# Tuning a nanobody against the regulator of melibiose operon

The target is the regulator of melibiose operon from Photobacterium profundum.

Target sequence: MRIAVKELNDKVGIKNVDHSANNIMSEVLLYISRNFRSNIKTRDIAEHLGLSPNYVTNIFTKNLGITIRQYILNLRVSYAKTLLIDTSLNITEIIYLSGFFSKNSFYLDFNHIAGCSPKDYSKSGFVVKLY

Starting nanobody, numbered sequentially rather than by an antibody scheme: DVQLQASGGGSVQAGGSLRLSCVASQNIDDFDVIGWYRQVPGSQRERVALIVLGRTRIAGSVEGRFTISRDNAKNSIYLQMNNLKPEDSAVYYCRAFNPQAYWGQGTQVTVSS

Predicted starting complex, target first:
């Protein structure tokens, strides 16, 4: 029984994985950070990690207090903020790289999460060392 | 964890050339944006040259003098700097995004008149 489980984990590429809740949560966040541009679902994350979707949802909500969907939106807007400040990319490139499918959804979600337009953020986000 | 290691800085006379290198711990194609920034003491870091989804972007102040390139087999990007001017003196940094931002250590370029 234990040998068969080890062979299965080796076959699917799961080896020496720490199954603690902290390690699982770290792997969930890593998967999201690498795939947030795609329309990923809880099922996709669970399938990747060999876990049930319900377990992934529960551990995620318990640890972060928000849904996976809301976390992904926050990550997309956070990356857009970084690109607006740190690159000379045009808005169309930033929308694409941030994983938004349309300008309309980008401006709506950006304004909702950031509290201002991308244009205003770009102006007010000019890096000034305050310390 | 991504590591970026920059090298190739040094001192050179105006009109000279230098080639900076940045070696990444993973494939260059894994980054949305990778490239070079520079900072003069007391100033903000400025963009010098970027590779964005395989296409190059060069700052106007160095266009025609600097060229960015990559070698995916060596996980490396390069900045060829020709016809250097004293105003090009700065600490040069490589940086990458996906979506986390990574900085390389700086390499000093000093151009004497």
């Amino acid at each position: 029984m234990r040998i068969a489980v080890k062979e299965l984990n080796d076959k699917v590429g799961i080896k020496n994985v720490d199954h603690s809740a902290n390690n699982i949560m770290s792997e969930v966040l890593l998967y999201i950070s690498r795939n947030f541009r795609s329309n990923i679902k809880t099922r996709d994350i669970a399938e990747h990690l060999g876990l049930s979707p319900n377990y992934v949802t529960n551990i995620f909500t318990k640890n972060l207090g928000i849904t996976i969907r809301q976390y992904i939106l926050n990550l997309r807007v956070s990356y857009a903020k970084t690109l607006l400040i740190d690159t000379s990319l045009n808005i169309t490139e930033i929308i694409y790289l941030s994983g938004f499918f349309s300008k309309n959804s980008f401006y709506l979600d950006f304004n909702h999460i950031a509290g201002c337009s991308p244009k205003d953020y770009s102006k007010s986000g000019f890096v000034v060392k305050l310390y | 964890d991504v590591q970026l290691q920059a090298s190739g800085g040094g001192s050179v006379q105006a009109g000279g050339s230098l080639r900076l290198s940045c070696v990444a711990s993973q494939n260059i194609d894994d980054f949305d944006v990778i490239g070079w920034y520079r900072q003069v003491p007391g100033s903000q870091r400025e963009r010098v040259a970027l590779i964005v989804l395989g296409r190059t972007r060069i700052a106007g102040s160095v266009e025609g003098r600097f060229t960015i390139s990559r070698d995916n087999a060596k996980n490396s990007i390069y900045l060829q700097m020709n016809n250097l001017k004293p105003e090009d003196s700065a600490v040069y940094y490589c940086r990458a995004f996906n979506p986390q931002a990574y900085w390389g250590q700086g390499t000093q370029v000093t151009v004497s008149s």

All structures and binding effects here are computed predictions, not laboratory measurements.

## Phe97→Lys

Problem: With Phe97→Lys in CDR3, does the binder become less sticky toward the target?

Solution: Yes, it is predicted to be less sticky. Phe97 rests against target Tyr79, Thr82, Asp86 and Thr87, while the mutant has no reliable pose. Despite the nearby aspartate, this spot probably prefers a nonpolar side chain. The starting design remains the incumbent.

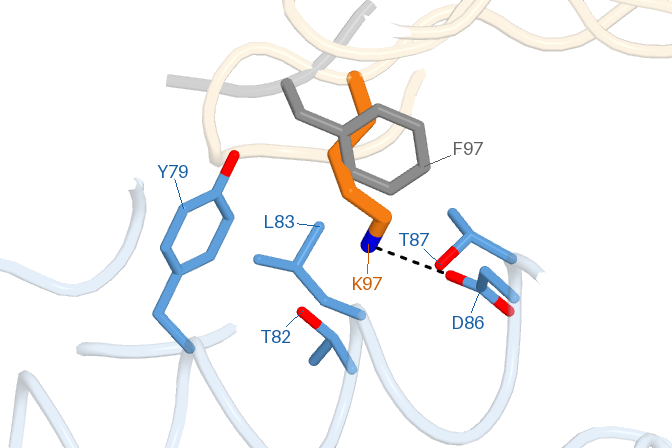
Phe97→Lys near target Tyr79, Thr82 and Asp86, with the old side chain gray, the new one orange and target residues blue. In every panel, a dashed line is a polar contact in that particular model; the text goes by what most predictions agree on, which may be fewer bonds.

## Ala101→Ser

Problem: True or false: Ala101→Ser makes the nanobody a weaker binder.

Solution: False, predicted binding is stronger, and Ser101 joins the incumbent. Neither residue at this CDR3 position touches the target consistently, so contacts do not explain the gain.

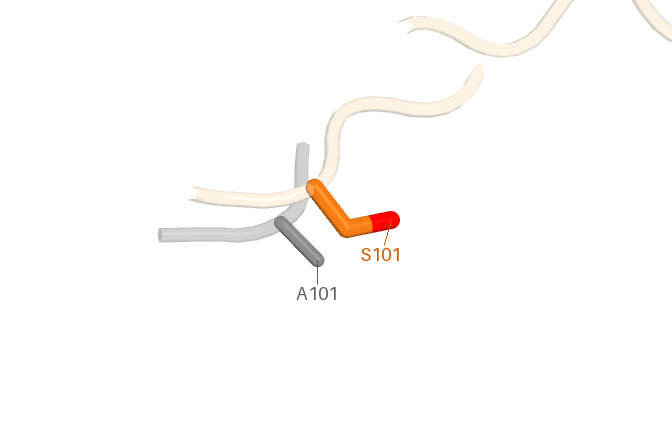
Ala101→Ser, with no target residue close enough to draw.

## Pro99→Gly

Problem: How should the Pro99→Gly mutant rank against the incumbent?

Solution: Far below it in predicted binding. Pro99 in CDR3 lies against target Phe36 and Tyr79, and the mutant cannot be placed confidently. Glycine removes the ring and loosens the backbone, which may be costly in this sequence context.

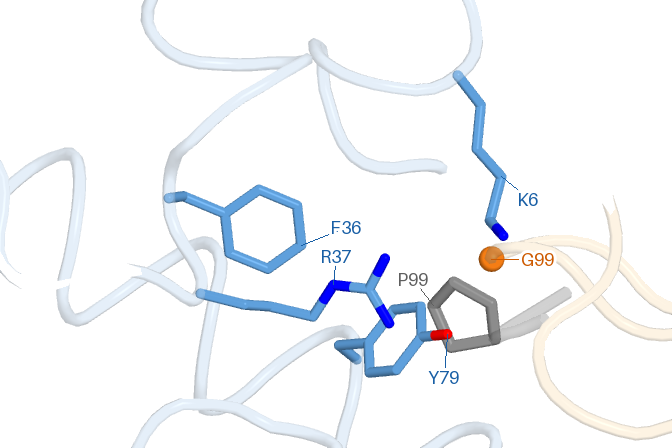
Pro99→Gly near target Phe36, Arg37 and Tyr79.

## Arg57→Ser

Problem: Quick check on Arg57→Ser: gain, loss, or wash?

Solution: A large predicted loss. Arg57 in CDR2 forms a salt bridge with target Glu93. Serine has neither the charge nor the reach, which may explain why no dependable pose emerges.

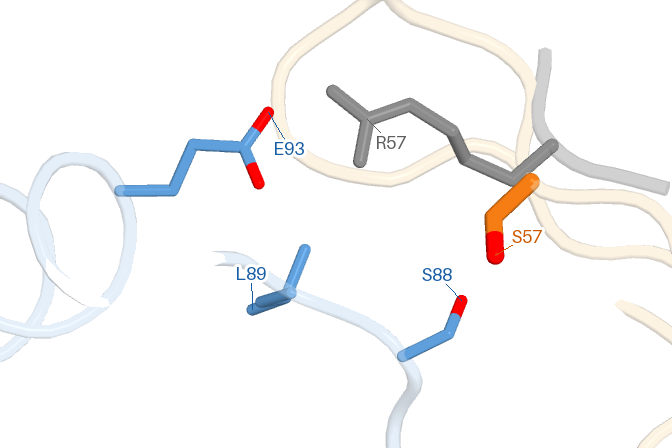
Arg57→Ser overlaid on the incumbent's pose, near target Ser88, Leu89 and Glu93.

## Arg57→Tyr and Ser101→Pro

Problem: Would Arg57→Tyr with Ser101→Pro count as affinity maturation?

Solution: No, predicted affinity erodes sharply, and the pose is uncertain. Tyrosine cannot replace the salt bridge to target Glu93, and proline may distort CDR3 even though Ser101 has no steady contact. Either could be responsible.

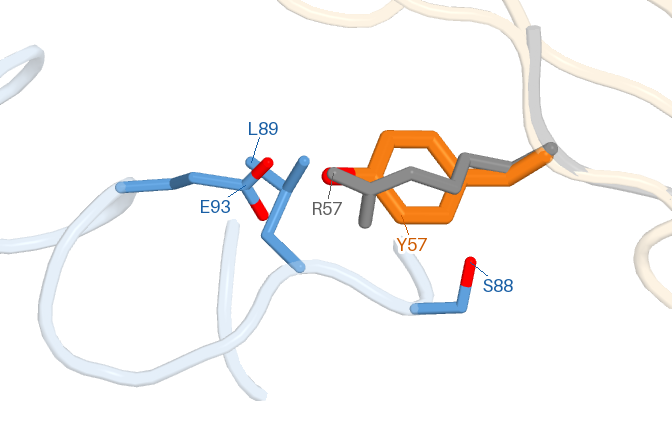
Arg57→Tyr overlaid on the incumbent's pose, near target Ser88, Leu89 and Glu93.

## Phe97→Leu

Problem: True or false: Phe97→Leu would boost affinity.

Solution: True, predicted affinity rises, and the incumbent now carries Leu97 and Ser101. Leucine keeps the packing against target Tyr79 and Thr82 but gives up Asp86 and Thr87. A smaller nonpolar side chain may fit more comfortably even while touching less.

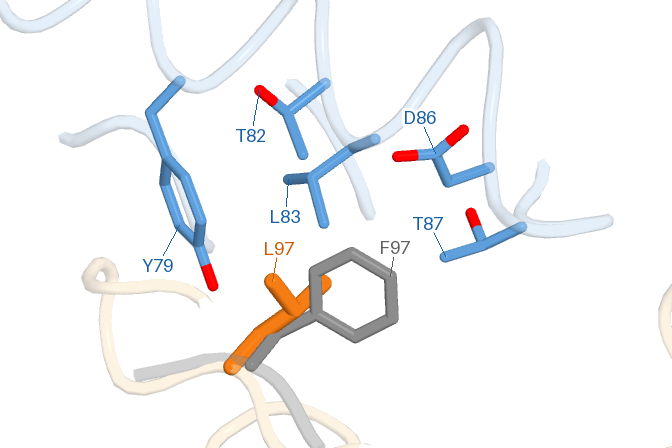
Phe97→Leu near target Tyr79, Thr82, Asp86 and Thr87.

## Ser101→Tyr

Problem: Does Ser101→Tyr leave the binder less sticky?

Solution: Yes, far less sticky in the prediction. Unlike serine, tyrosine hydrogen-bonds to target Asp86, but binder Asp32 stops packing against target Tyr79. Accommodating the ring may cost more than the new bond repays.

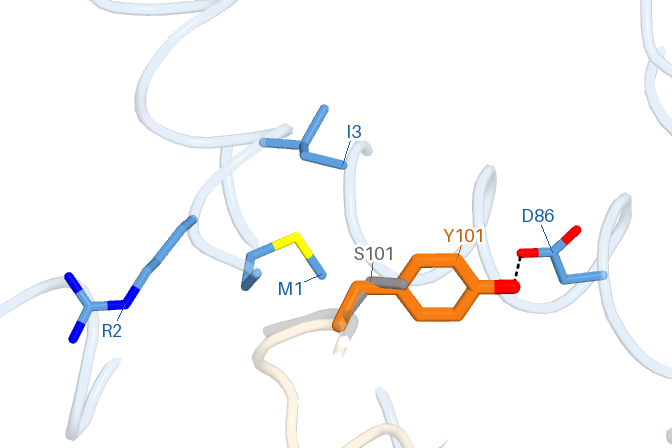
Ser101→Tyr near target Met1, Arg2, Ile3 and Asp86.

## Arg57→Phe and Leu97→Phe

Problem: True or false: Arg57→Phe with Leu97→Phe weakens binding.

Solution: True, modelled binding is much weaker, with no trustworthy pose. The pair removes the charge facing target Glu93 and undoes the favorable leucine beside target Tyr79 and Thr82. Both probably contribute.

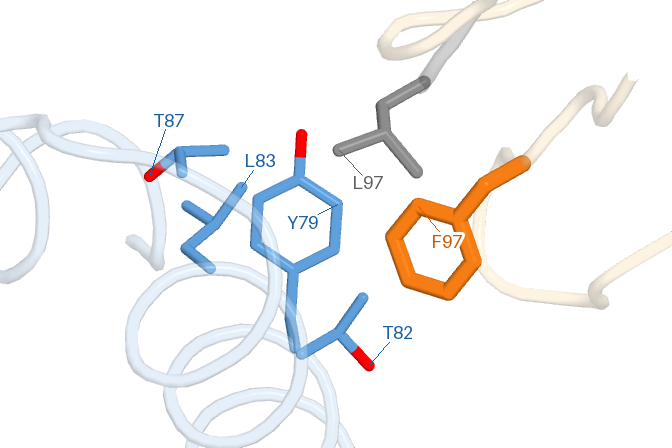
Leu97→Phe near target Tyr79, Thr82, Leu83 and Thr87.

## Pro99→Trp and Ser101→Lys

Problem: Where should Pro99→Trp with Ser101→Lys rank against the incumbent?

Solution: Below it in predicted binding. Trp99 keeps proline's contacts with target Phe36 and Tyr79, loses Arg37, reaches Ile3, Leu8, Lys11 and Leu75, and hydrogen-bonds to the Ser33 backbone. Binder Lys101 meets target Thr82 and forms a salt bridge with Asp86. However, the pose shifts and binder Leu97 leaves target Tyr79 and Thr82, so the added bulk may displace a better fit.

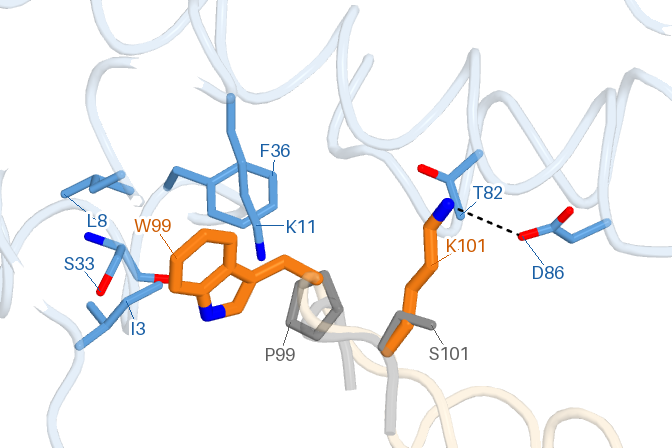
Pro99→Trp and Ser101→Lys near target Ser33, Phe36, Thr82 and Asp86.

## Leu50→Phe and Leu53→Asp

Problem: Leu50→Phe with Leu53→Asp, both in CDR2: gain, loss, or wash?

Solution: A large computed loss. Phe50 retains contact with target Thr87 and adds Ser88, but Asp53 abandons leucine's packing against target Tyr96 and Leu97. Binder Leu97 also loses target Tyr79. Aspartate probably suits this nonpolar patch poorly, especially with target Glu93 nearby.

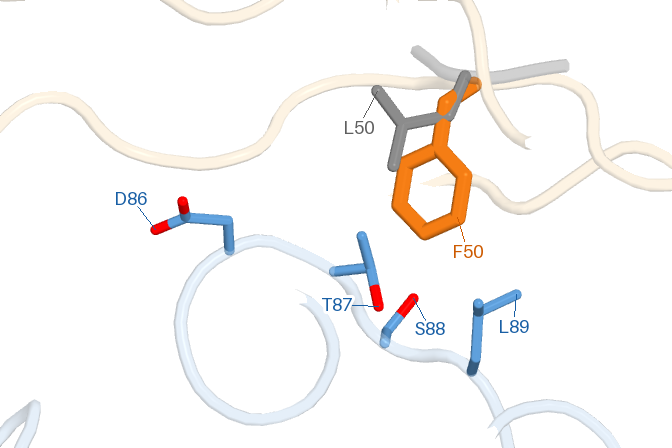
Leu50→Phe near target Thr87 and Ser88.

## Leu50→Met and Leu53→Asp

Problem: Would Leu50→Met with Leu53→Asp mature affinity?

Solution: No, predicted affinity erodes. Met50 preserves the contact with target Thr87, while Asp53 again finds no steady partner. The milder loss suggests that, alongside Asp53, flexible methionine fits position 50 better than a rigid ring.

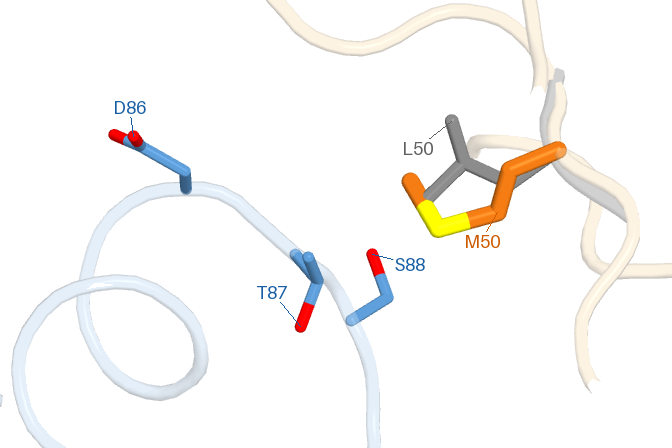
Leu50→Met near target Asp86, Thr87 and Ser88.

## Val52→Met and Ser101→Met

Problem: True or false: Val52→Met with Ser101→Met would raise affinity.

Solution: False; predicted affinity stays about level, and the incumbent stands. Met52 in CDR2 adds target Ser88 to valine's Leu89 contact, and Met101 reaches target Thr82. Losses elsewhere may offset these gains, including binder Arg57's salt bridge to target Glu93 and binder Leu53's contact with target Tyr96.

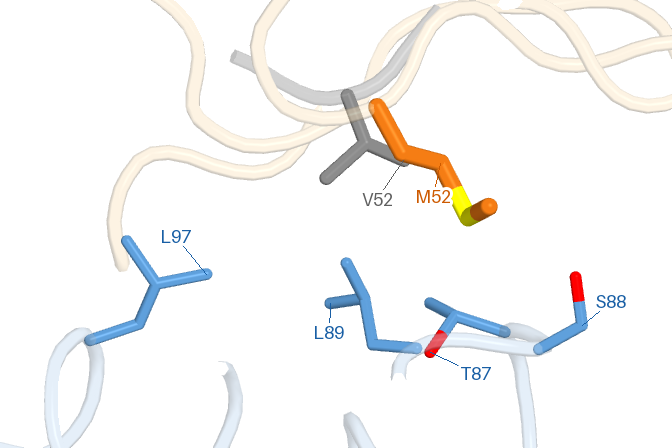
Val52→Met near target Ser88 and Leu89.

## Val52→Ile

Problem: With Val52→Ile, does the binder become less sticky?

Solution: Yes, it is modelled as less sticky. Both side chains touch target Leu89. Binder Asn98 gains a hydrogen bond to target Arg37, but binder Leu97 loses target Tyr79. The larger branched side chain may nudge the interface unfavorably.

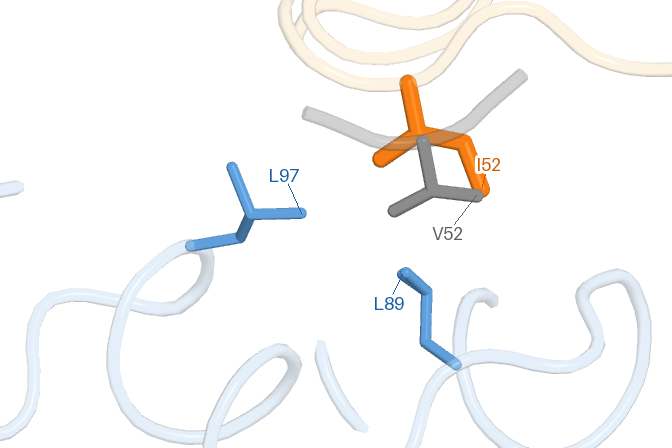
Val52→Ile near target Leu89 and Leu97.

## Leu50→Asp and Ser101→Thr

Problem: True or false: Leu50→Asp with Ser101→Thr makes a weaker binder.

Solution: True, predicted binding weakens. Asp50 loses leucine's contact with target Thr87, and Thr101, like serine, has no steady partner. The pose shifts, separating binder Arg47 from target Thr87 and binder Leu53 from target Tyr96. Lost nonpolar packing is a plausible cause, though neither substitution is tested alone.

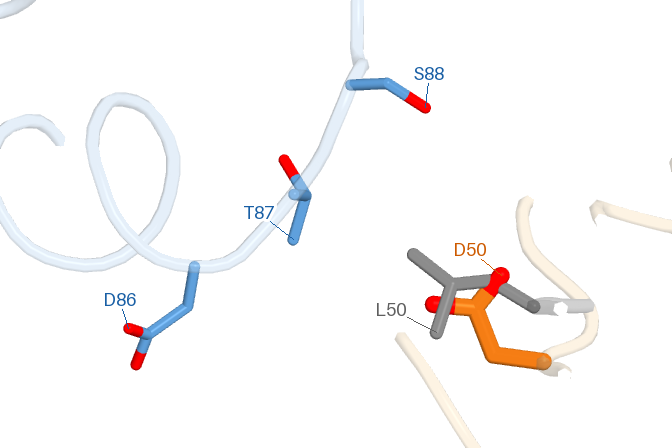
Leu50→Asp near target Asp86, Thr87 and Ser88.

## Asp32→Gln and Pro99→Gln

Problem: How should Asp32→Gln with Pro99→Gln rank against the incumbent?

Solution: Far below it in predicted binding, without a reliable pose. Asp32 in CDR1 forms a salt bridge with target Arg37 and a hydrogen bond with Tyr79, and binder Pro99 leans on both. The glutamines remove a charge and a ring together, so the blame cannot be divided.

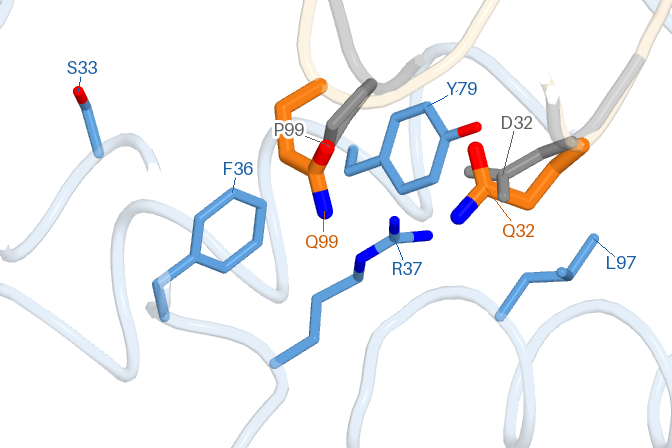
Asp32→Gln and Pro99→Gln overlaid on the incumbent's pose, near target Phe36, Arg37 and Tyr79.

## Val52→Ala and Pro99→Gly

Problem: Quick check on Val52→Ala with Pro99→Gly: gain, loss, or wash?

Solution: A large predicted gain, and both substitutions join the incumbent. Ala52 only grazes target Leu89, while Gly99 trades proline's packing for a backbone hydrogen bond to target Tyr79. The backbone of binder Asn98 bonds to target Arg37, and binder Leu53 reaches target Glu93.

Smaller residues may let both loops settle closer. Pro99→Gly alone fares badly in the earlier design, so its value seems to depend on Ala52, binder Leu97, or both.

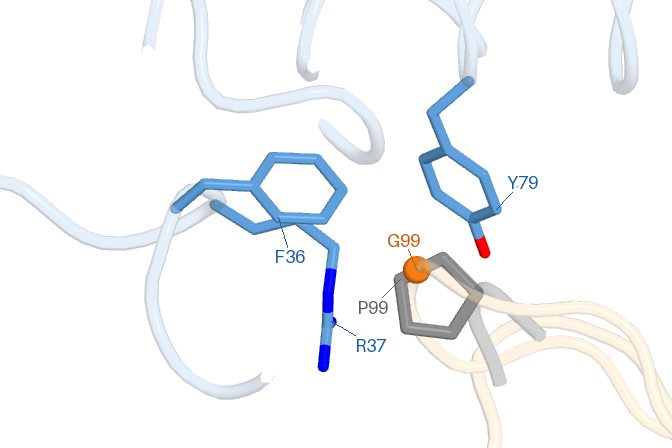
Pro99→Gly near target Phe36, Arg37 and Tyr79.

## Leu53→Val and Asn98→Leu

Problem: Would Leu53→Val with Asn98→Leu be an affinity-maturing change?

Solution: No, computed affinity erodes. The shorter Val53 keeps target Glu93 but loses Tyr96 and Leu97. Binder Leu98 merely brushes target Arg37 and Tyr79, without asparagine's backbone hydrogen bond. Either loss could matter.

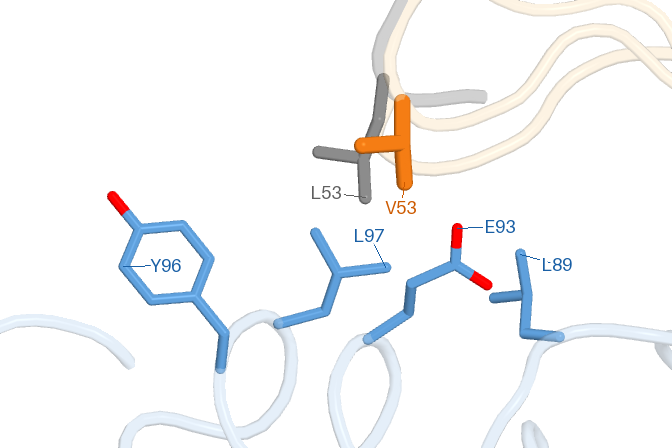
Leu53→Val near target Glu93, Tyr96 and Leu97.

## What this target wants

The best design carries Val52→Ala, Phe97→Leu, Pro99→Gly and Ala101→Ser. Its interface is confidently modelled, and its predicted binding is far better than the start's.

Final sequence: DVQLQASGGGSVQAGGSLRLSCVASQNIDDFDVIGWYRQVPGSQRERVALIALGRTRIAGSVEGRFTISRDNAKNSIYLQMNNLKPEDSAVYYCRALNGQSYWGQGTQVTVSS

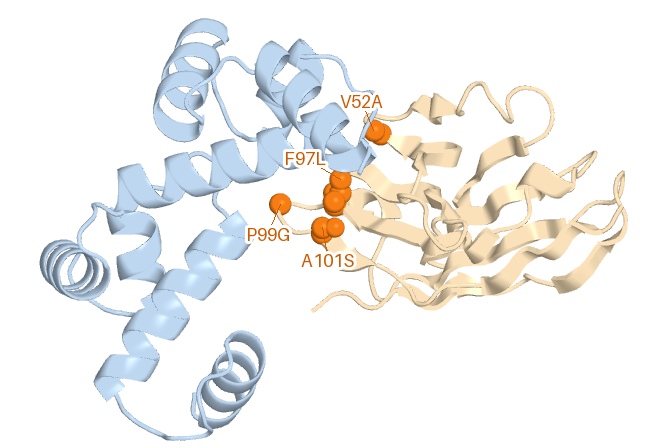
The final complex, with the target pale blue, the binder pale orange and substituted side chains as orange spheres.

The predictions favor matched charges: binder Asp32 against target Arg37, binder Arg55 and Arg57 against target Glu93, and binder Arg95 against target Asp86. Of these, only Arg57 is tested alone, and every mutant replacing it fares much worse.

They also favor medium-sized nonpolar side chains, with leucine at binder position 50 against target Thr87, at 53 against target Tyr96 and Leu97, and at 97 against target Tyr79. Ala52 and Gly99 do best as a pair, with the CDR3 backbone bonding to target Arg37 and Tyr79, while serine suits position 101.

The predictions discourage lysine at binder position 97, isoleucine at 52, tyrosine at 101, and combinations placing aspartate at 50 or 53. Avoid adding bulk merely to gain contacts, since here it tends to cost others.